# Side-chain replacements in a minibinder against a caspase p20 domain

The target is a caspase family p20 domain-containing protein from birds (Neognathae), and the sequence given may be only one domain of it.

Target sequence: MSRPRQSRALIIVNTDFCSSDGDVGLRPRRGARREAEKLSCVLAQLSYRVKLLHNRTAKEMEDLYQQECGREHGDYFVSIISSHGEEGAVLGCDCRPLRLTRIFHILSAQNCPVLAERPKVFFIQER

Starting minibinder, 65 residues: NPKNIFIIDVNITPAKADRIARILREANPRADVLPPKRDGDIFTFVVISDEPINLPLREILDVVQ

Co-folded model of the target and the binder:
């Protein structure tokens, strides 16, 4: 069997946020889910196996990237994160930060051999 | 409504990064598309706009491939 393995895409869209720290500034991100669904369709048309997830905590998002390292991958990996953010980080729906450097560490060649030498493309939408 | 676009690619060149920046500018003519920021082999693109940002995903992935 010599079929190339299908490339995977991971899309995370957070629209509703709940903070324990006197939340006065994190408004719902209306329309973001519909836009993520459109991007999912584009990736599916490009033959990606798309996983689209809605409202995940920072820890759940971290775990999703860890899980990708245990899966078989094709030539490319694409990930889209649509959420609120802060300098160098995206927020989970729990308003906790996930540092972009943490995601890169998880997906590094040392920690994620299955994706070593494969192009990894991230699209991050913050508001 | 700023949008940060971050690309990790062990085989992307500065020329490809410039092509991606042009694609982003053409798709978002009223947006502020910052020059690509390089850190090793990683290029970061930032698009800043008061309007919804159009992400031309197919065109960008064609450059990466």
């Amino acid at each position: 069997m010599s079929r190339p393995r299908q490339s995977r895409a991971l899309i995370i869209v957070n629209t509703d946020f709940c903070s324990s720290d006197g939340d006065v500034g994190l408004r719902p991100r209306r329309g973001a889910r519909r836009e993520a669904e459109k991007l999912s369709c584009v990736l599916a048309q490009l033959s990606y196996r798309v996983k689209l997830l809605h409202n995940r905590t920072a820890k759940e998002m971290e775990d999703l990237y860890q899980q990708e390292c245990g899966r078989e991958h094709g030539d490319y990996f694409v990930s889209i994160i649509s959420s609120h953010g802060e300098e160098g980080a995206v927020l989970g729906c729990d308003c906790r930060p996930l540092r972009l450097t943490r995601i890169f560490h998880i997906l590094s060649a040392q920690n994620c051999p299955v994706l070593a030498e494969r192009p990894k493309v991230f699209f991050i939408q913050e508001r | 409504n700023p949008k940060n676009i971050f690309i990790i690619d062990v085989n992307i060149t500065p020329a490809k990064a410039d092509r991606i920046a042009r694609i982003l500018r053409e798709a978002n003519p009223r947006a502020d598309v910052l020059p690509p920021k390089r850190d090793g082999d990683i290029f970061t693109f930032v698009v800043i706009s008061d309007e919804p940002i159009n992400l031309p995903l197919r065109e960008i992935l064609d450059v990466v491939q």

The site is largely hydrophobic. It includes a target strand running from Lys120 to Glu126, further strand residues Tyr76, Val78 and Ile80, and helical residues such as Leu39, Val42, Leu43, Leu46 and Phe104. The starting binder rests its second helix and the flanking loops on this surface.

All structures and binding effects described here are computed rather than measured. Each variant makes one replacement in the working design, meaning the best binder so far, and is compared with it.

## 1. Ile7 to Tyr

On replacing Ile7 with Tyr, predicted binding is essentially unaffected. In the binder's first strand, Ile7 only grazes target Phe122. Tyrosine lies against target Leu100, Phe104 and Ile124 and makes a backbone hydrogen bond with Phe122. A longer list of contacts need not mean a better design, and Ile7 stays.

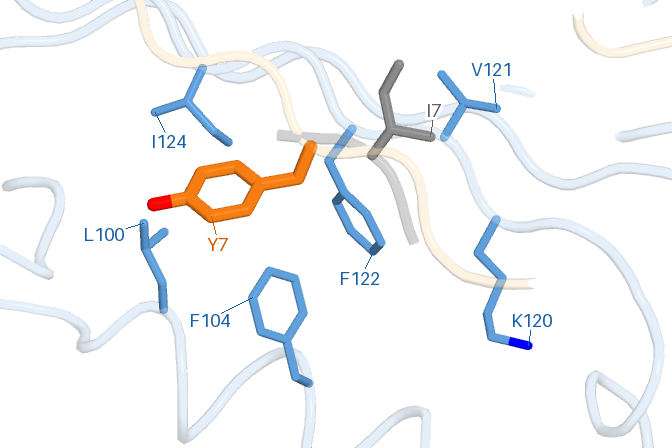
Ile7 to Tyr, with the old side chain gray, the new one orange, and target residues including Leu100, Phe104, Phe122 and Ile124 blue. Throughout, dashed lines are the polar contacts of just the one model drawn; the text goes by what most predictions agree on, which may be fewer bonds.

## 2. Leu61 to Phe

Leu61 becomes Phe, and predicted affinity worsens. From the second helix, leucine contacts target Tyr48, Val78 and Val121. Phenylalanine keeps these and adds Leu43 and Leu46, so lost contacts are not the explanation. The rigid ring may simply fit less comfortably.

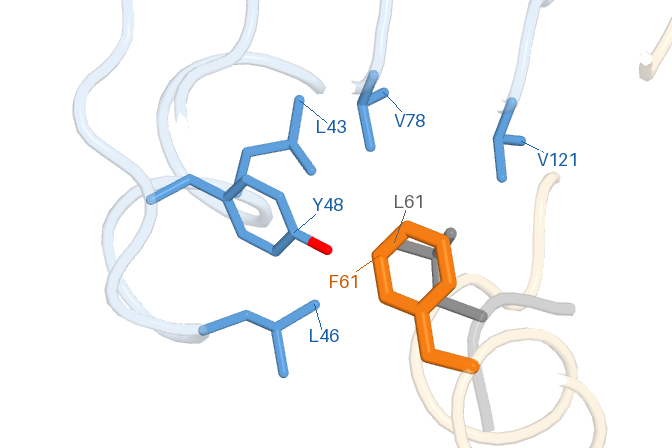
Leu61 to Phe among target Leu43, Leu46, Tyr48, Val78 and Val121.

## 3. Leu57 to Thr

With Thr in place of Leu57, the target is predicted to be engaged less well than by the working design. This helix leucine nestles among target Leu39, Val42, Leu43 and Phe123. Threonine retains only Phe123, and binder Leu55 also loses target Leu39. A small, polar side chain probably leaves this hydrophobic patch poorly covered.

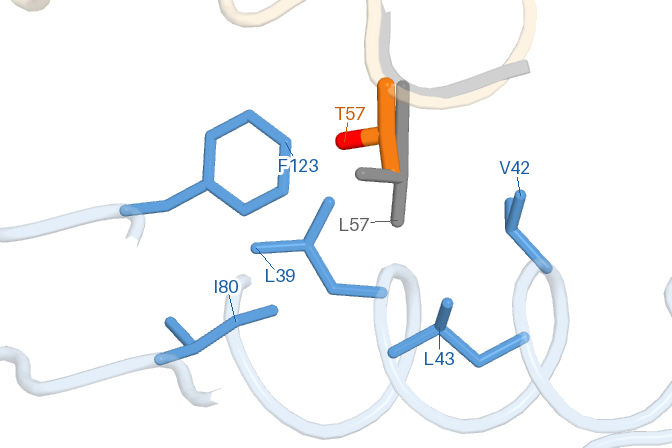
Leu57 to Thr with target Leu39, Val42, Leu43, Ile80 and Phe123.

## 4. Phe6 to Val

For Phe6 to Val, modelled binding is about the same. This strand position touches the target lightly either way, phenylalanine at Phe123 and Ile124, valine at Ile124 and Gln125. Binder Asn4 gains a contact with target Arg127 to no clear benefit, and the replacement is not kept.

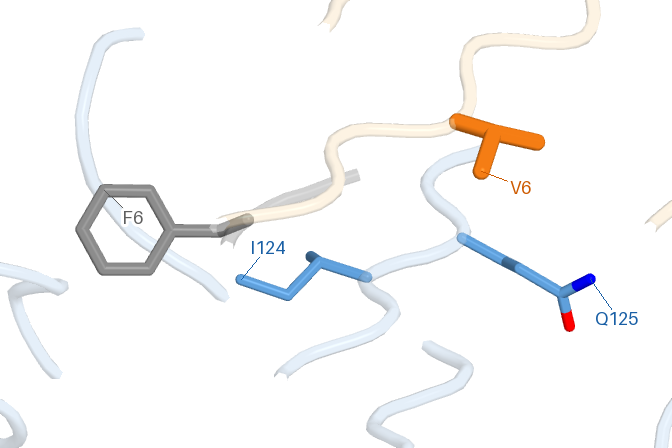
Phe6 to Val near target Ile124 and Gln125, with the old binder laid onto the new pose.

## 5. Gln65 to Tyr

Changing Gln65 to Tyr lowers the computed affinity. Both versions of the binder's last residue lean on target Tyr76, so the contacts do not explain the decline. Putting one aromatic ring beside another is not automatically helpful.

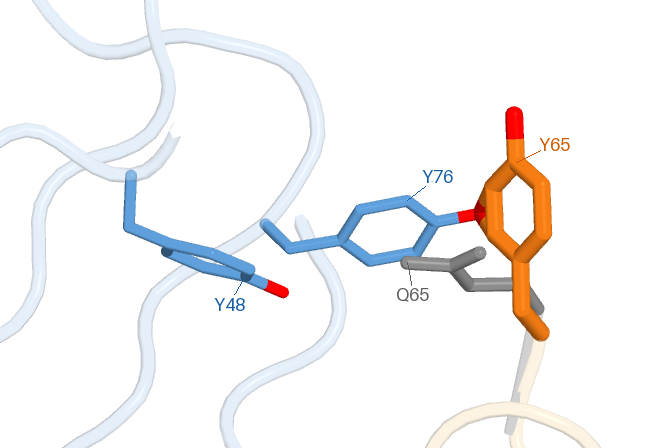
Gln65 to Tyr beside target Tyr48 and Tyr76.

## 6. Phe6 to Leu

With Leu in place of Phe6, predicted engagement of the target is far better. Like phenylalanine, leucine only brushes target Phe123 and Ile124, now along with Gln125. Elsewhere, binder Leu61 gains target Leu46. The binder may settle better as a whole, but these small changes do not account for so large a gain. Leu6 enters the working design.

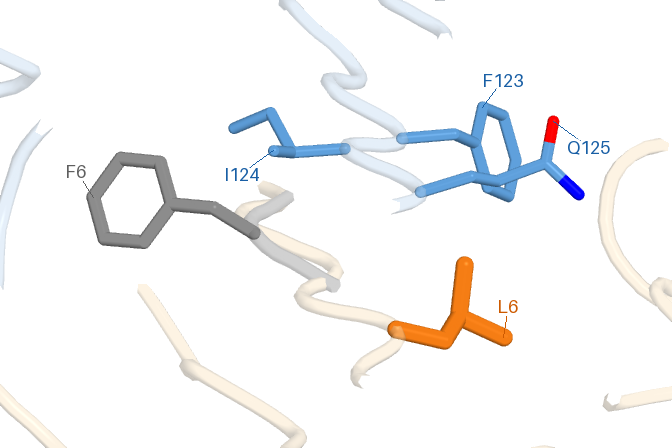
Phe6 to Leu near target Phe123, Ile124 and Gln125, with the old binder laid onto the new pose.

## 7. Ile60 to Phe

On replacing Ile60 with Phe, predicted binding suffers greatly. This helix position trades target Phe123 for Val121, and the binder shifts. The backbone hydrogen bonds from binder Ile5 to target Glu126 and binder Ile7 to target Ile124 disappear, and Ile5 pairs with Ile124 instead. Binder Leu6 takes over from Ile8 against target Phe123. The bulkier ring seems to push the strand out of register.

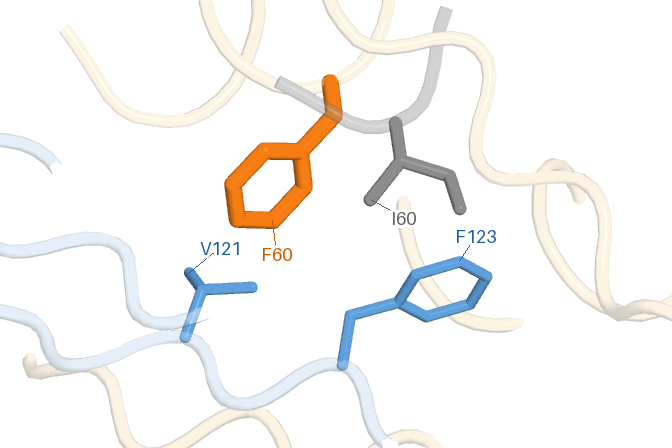
Ile60 to Phe with target Val121 and Phe123.

## 8. Leu61 to Val

Leu61 becomes Val, and expected affinity falls sharply. In the working design, leucine reaches target Leu46, Val78, Val121 and Phe123. With valine the binder sits differently, and the position meets only target Tyr76. Since phenylalanine also fares poorly, leucine's length and shape appear to matter beyond hydrophobicity alone.

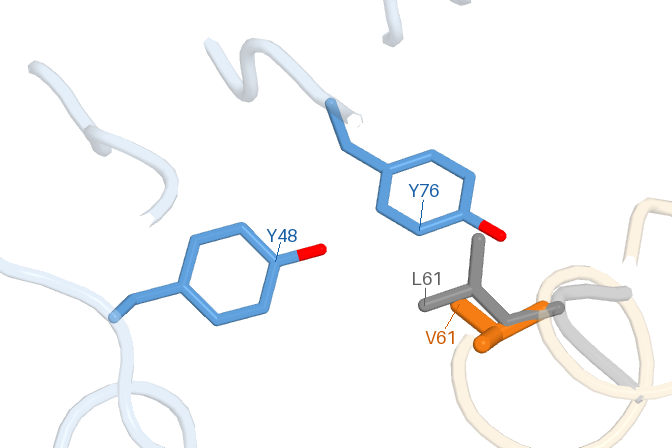
Leu61 to Val near target Tyr48 and Tyr76, with the old binder laid onto the new pose.

## 9. Arg58 to Glu

With Glu in place of Arg58, the modelled hold on the target is far weaker. From the helix, arginine lies across target Val42 and Leu46 and hydrogen bonds to Gln45. Glutamate keeps only Leu46. Its shorter reach and reversed charge may both contribute.

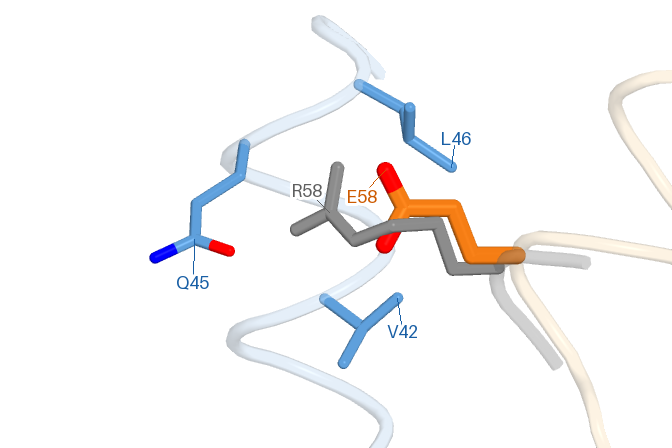
Arg58 to Glu beside target Val42, Gln45 and Leu46.

## 10. Val64 to Ala

For Val64 to Ala, computed binding suffers badly. Valine, at the end of the helix, sits against target Tyr76 and Val121. Alanine scarcely reaches Tyr76, and binder Leu61 loses target Val78. A methyl group is probably too small to support this end of the interface.

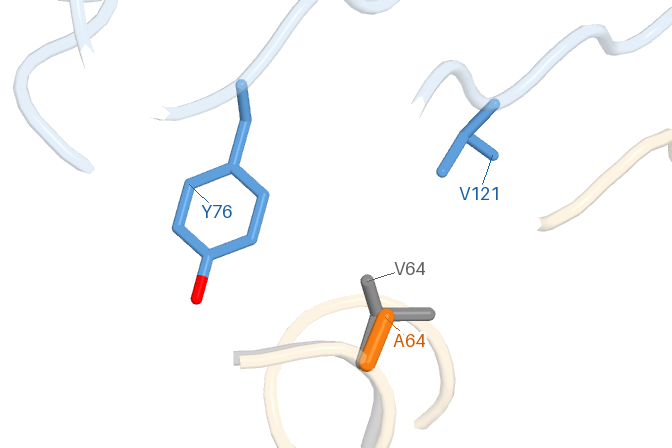
Val64 to Ala with target Tyr76 and Val121.

## 11. Arg58 to Leu

Changing Arg58 to Leu worsens predicted affinity. Leucine preserves the contacts with target Val42 and Leu46 but cannot hydrogen bond to Gln45, and binder Leu61 loses target Val78. Taken with the larger drop for glutamate, this suggests that arginine's hydrocarbon stem and polar tip are both useful.

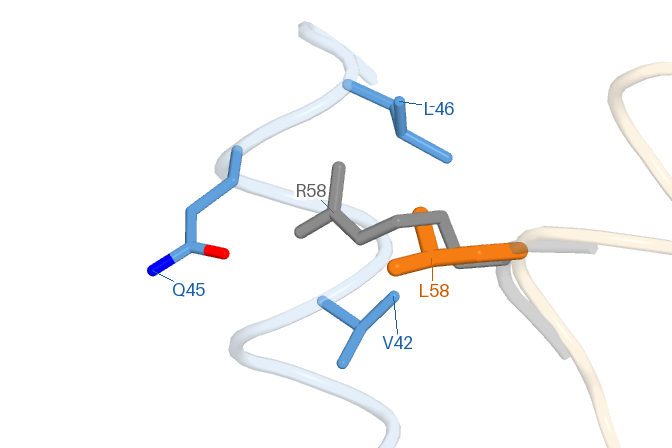
Arg58 to Leu beside target Val42, Gln45 and Leu46.

## 12. Gln65 to Lys

With Lys in place of Gln65, the binder is expected to engage the target about as well as before. Lysine has looser contact with target Tyr76, while binder Leu61 gains target Tyr48 and binder Arg58 loses target Val42. These changes may offset one another, and Gln65 stays.

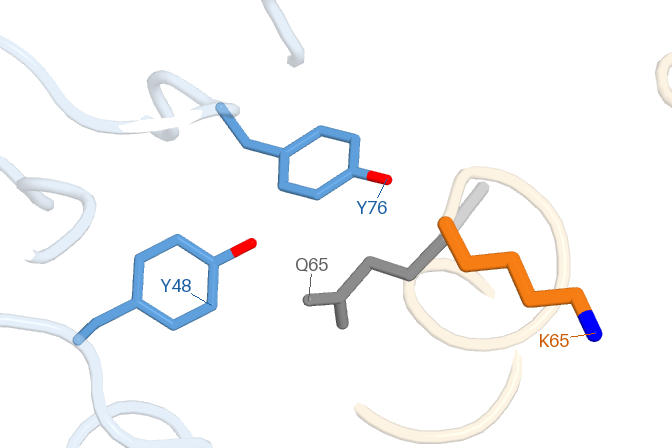
Gln65 to Lys beside target Tyr48 and Tyr76.

## 13. Asn4 to Gln

On replacing Asn4 with Gln, modelled binding suffers. Asparagine, early in the binder's strand, skims target Glu126 and Arg127. Glutamine is one methylene longer and rests more fully on Arg127, so the contacts offer no clear reason for the loss.

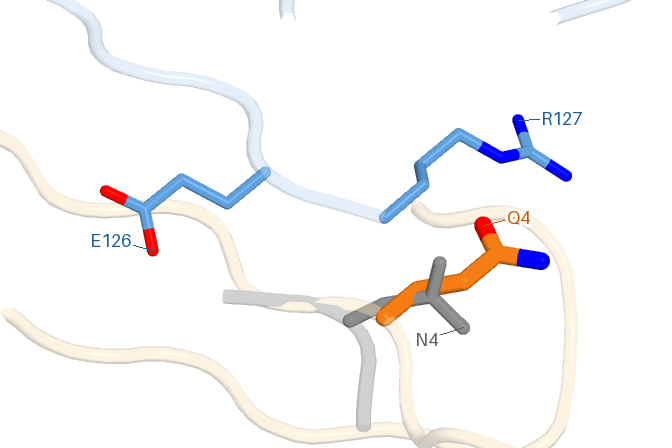
Asn4 to Gln with target Glu126 and Arg127.

## 14. Ile5 to Arg

Ile5 becomes Arg, and predicted affinity improves. Isoleucine holds target Glu126 only through a backbone hydrogen bond. Arginine keeps that bond and adds a salt bridge to the same residue. Pairing opposite charges probably reinforces this end of the strand, and Arg5 joins Leu6 in the working design.

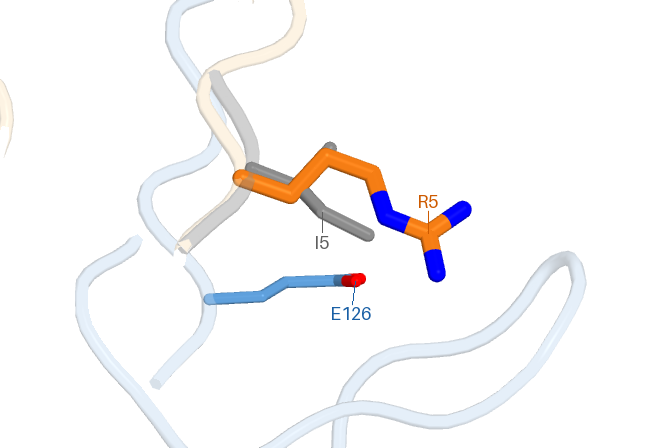
Ile5 to Arg beside target Glu126.

## 15. Leu55 to Phe

With Phe in place of Leu55, computed engagement is far worse than for the working design. Leucine, in the loop before the second helix, contacts target Leu39 and Phe123. Phenylalanine keeps both and also reaches Ile80. Crowding is possible, though the contacts alone do not explain the drop.

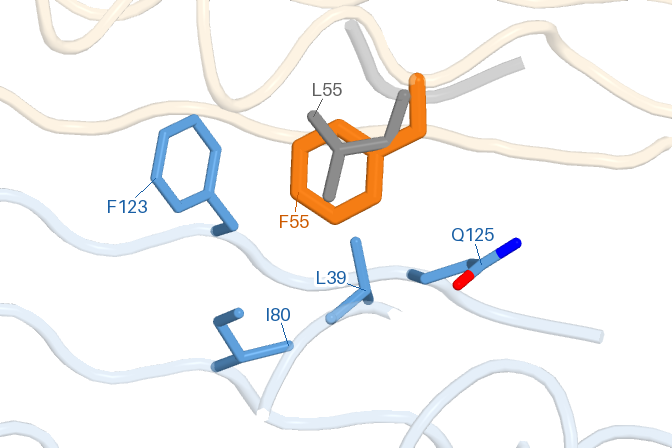
Leu55 to Phe among target Leu39, Ile80, Phe123 and Gln125.

## 16. Leu55 to Pro

For Leu55 to Pro, predicted binding suffers. Proline keeps target Leu39 but gives up target Phe123, which also loses binder Leu61 while gaining binder Leu6. Proline's short reach and constrained backbone may disturb how the loop and helix cover that ring.

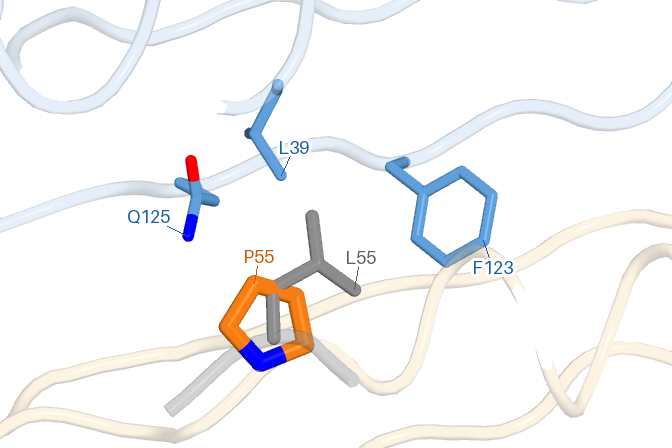
Leu55 to Pro with target Leu39, Phe123 and Gln125.

## 17. Asp9 to Arg

Changing Asp9 to Arg raises the expected affinity. Both residues lie against target Phe104 and form a backbone hydrogen bond with target Phe122, so the contacts leave the gain unexplained. A long, positive side chain may suit the aromatic neighbor better than a short, negative one. Arg9 is carried forward.

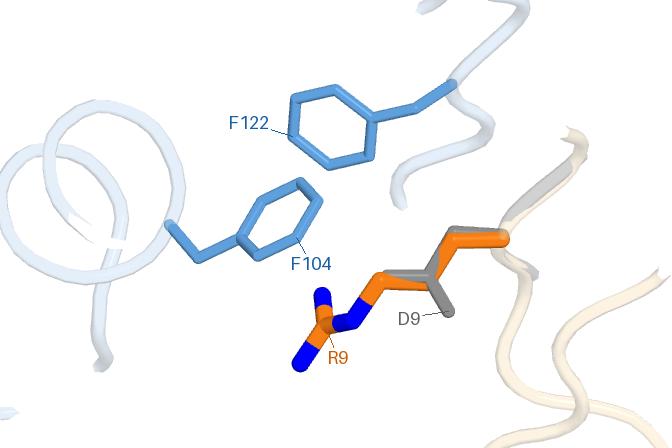
Asp9 to Arg beside target Phe104 and Phe122.

## 18. Leu6 to Asp

With Asp in place of Leu6, the target is predicted to be engaged about equally well. Leucine only grazes target Ile124 and Gln125, whereas aspartate rests on Gln125 and forms a salt bridge with Arg127. Binder Asn11 gains contacts with target Pro119 and Lys120, but binder Arg5 loses its salt bridge and binder Leu57 loses target Ile80. The exchange seems roughly even, and Leu6 stays.

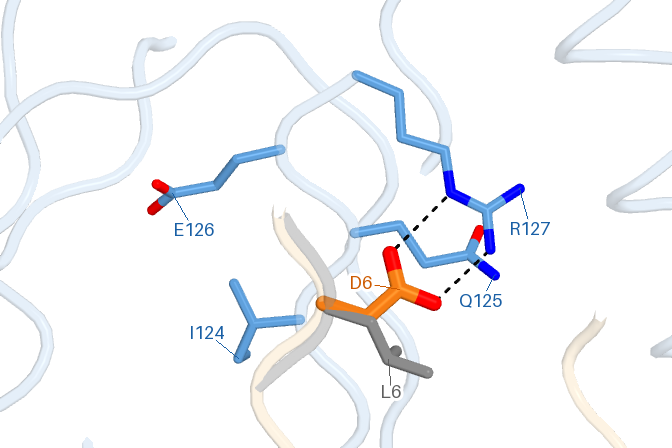
Leu6 to Asp along target Ile124, Gln125, Glu126 and Arg127.

## 19. Val64 to Leu

On replacing Val64 with Leu, modelled binding is essentially unaffected. Valine now touches target Tyr76 and Val121 only lightly, and leucine sits more firmly on Val121. However, binder Asn4 loses target Arg127, binder Arg5 loses its salt bridge, and binder Leu61 loses target Val78. The local gain may be cancelled by these losses, and Val64 stays.

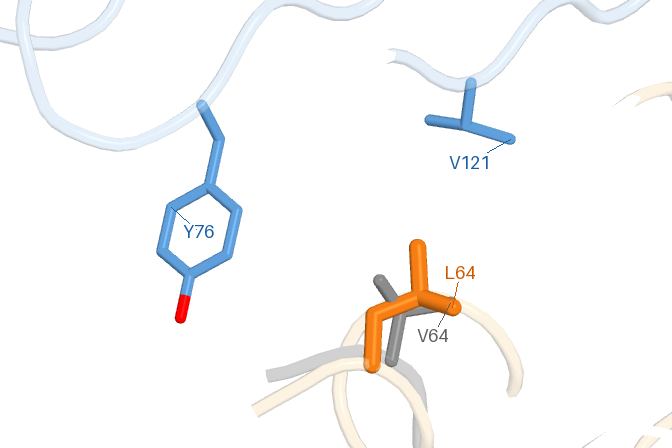
Val64 to Leu with target Tyr76 and Val121.

## The final design

The best design overall is variant 17, which combines Ile5 to Arg, Phe6 to Leu and Asp9 to Arg. It is predicted to bind far better than the start, and its interface is modelled with confidence.

Final sequence: NPKNRLIIRVNITPAKADRIARILREANPRADVLPPKRDGDIFTFVVISDEPINLPLREILDVVQ

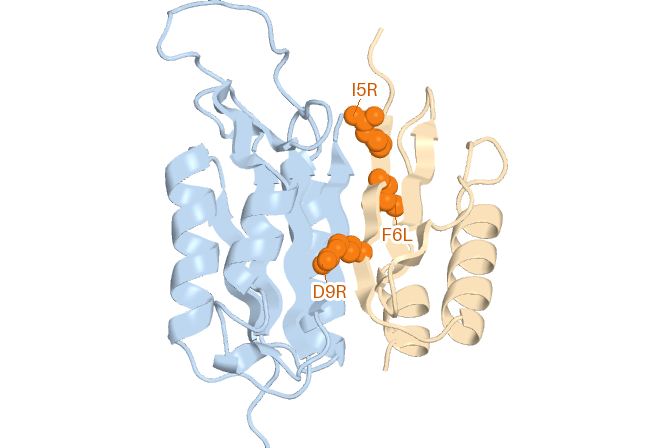
The whole final complex, with the target pale blue, the binder pale orange, and side chains that differ from the start as orange spheres.

## What this target wants from a binder

The predictions favor a strand paired with the target's own, with backbone hydrogen bonds from binder positions 5, 7 and 9 to target Glu126, Ile124 and Phe122, respectively. Alongside, hydrophobic Ile8 and Val10 cover target Phe123 and Val121. All the improvements lie in this strand. Arginine is favored at position 5, facing target Glu126, and at position 9, beside target Phe104. Position 6 prefers leucine to phenylalanine, but aspartate does about as well as leucine in a later background, so it need not be hydrophobic.

The predictions also favor closely fitted aliphatic side chains on the second helix and the loop before it. Binder Leu55, Leu57, Ile60 and Leu61 gather around target Phe123 and cover the nearby hydrophobic surface. Position 58 does best with arginine, which offers both nonpolar contact and a hydrogen bond to target Gln45, and position 64 accepts valine or leucine.

The replacements to avoid are phenylalanine at binder positions 55, 60 or 61, and the smaller residues tried at 55, 57, 61 and 64. Glutamate or leucine at 58, glutamine at 4 and tyrosine at 65 are also disfavored. Extra contacts alone are a poor guide here, and the predictions favor preserving the helix's fit and the strand's register.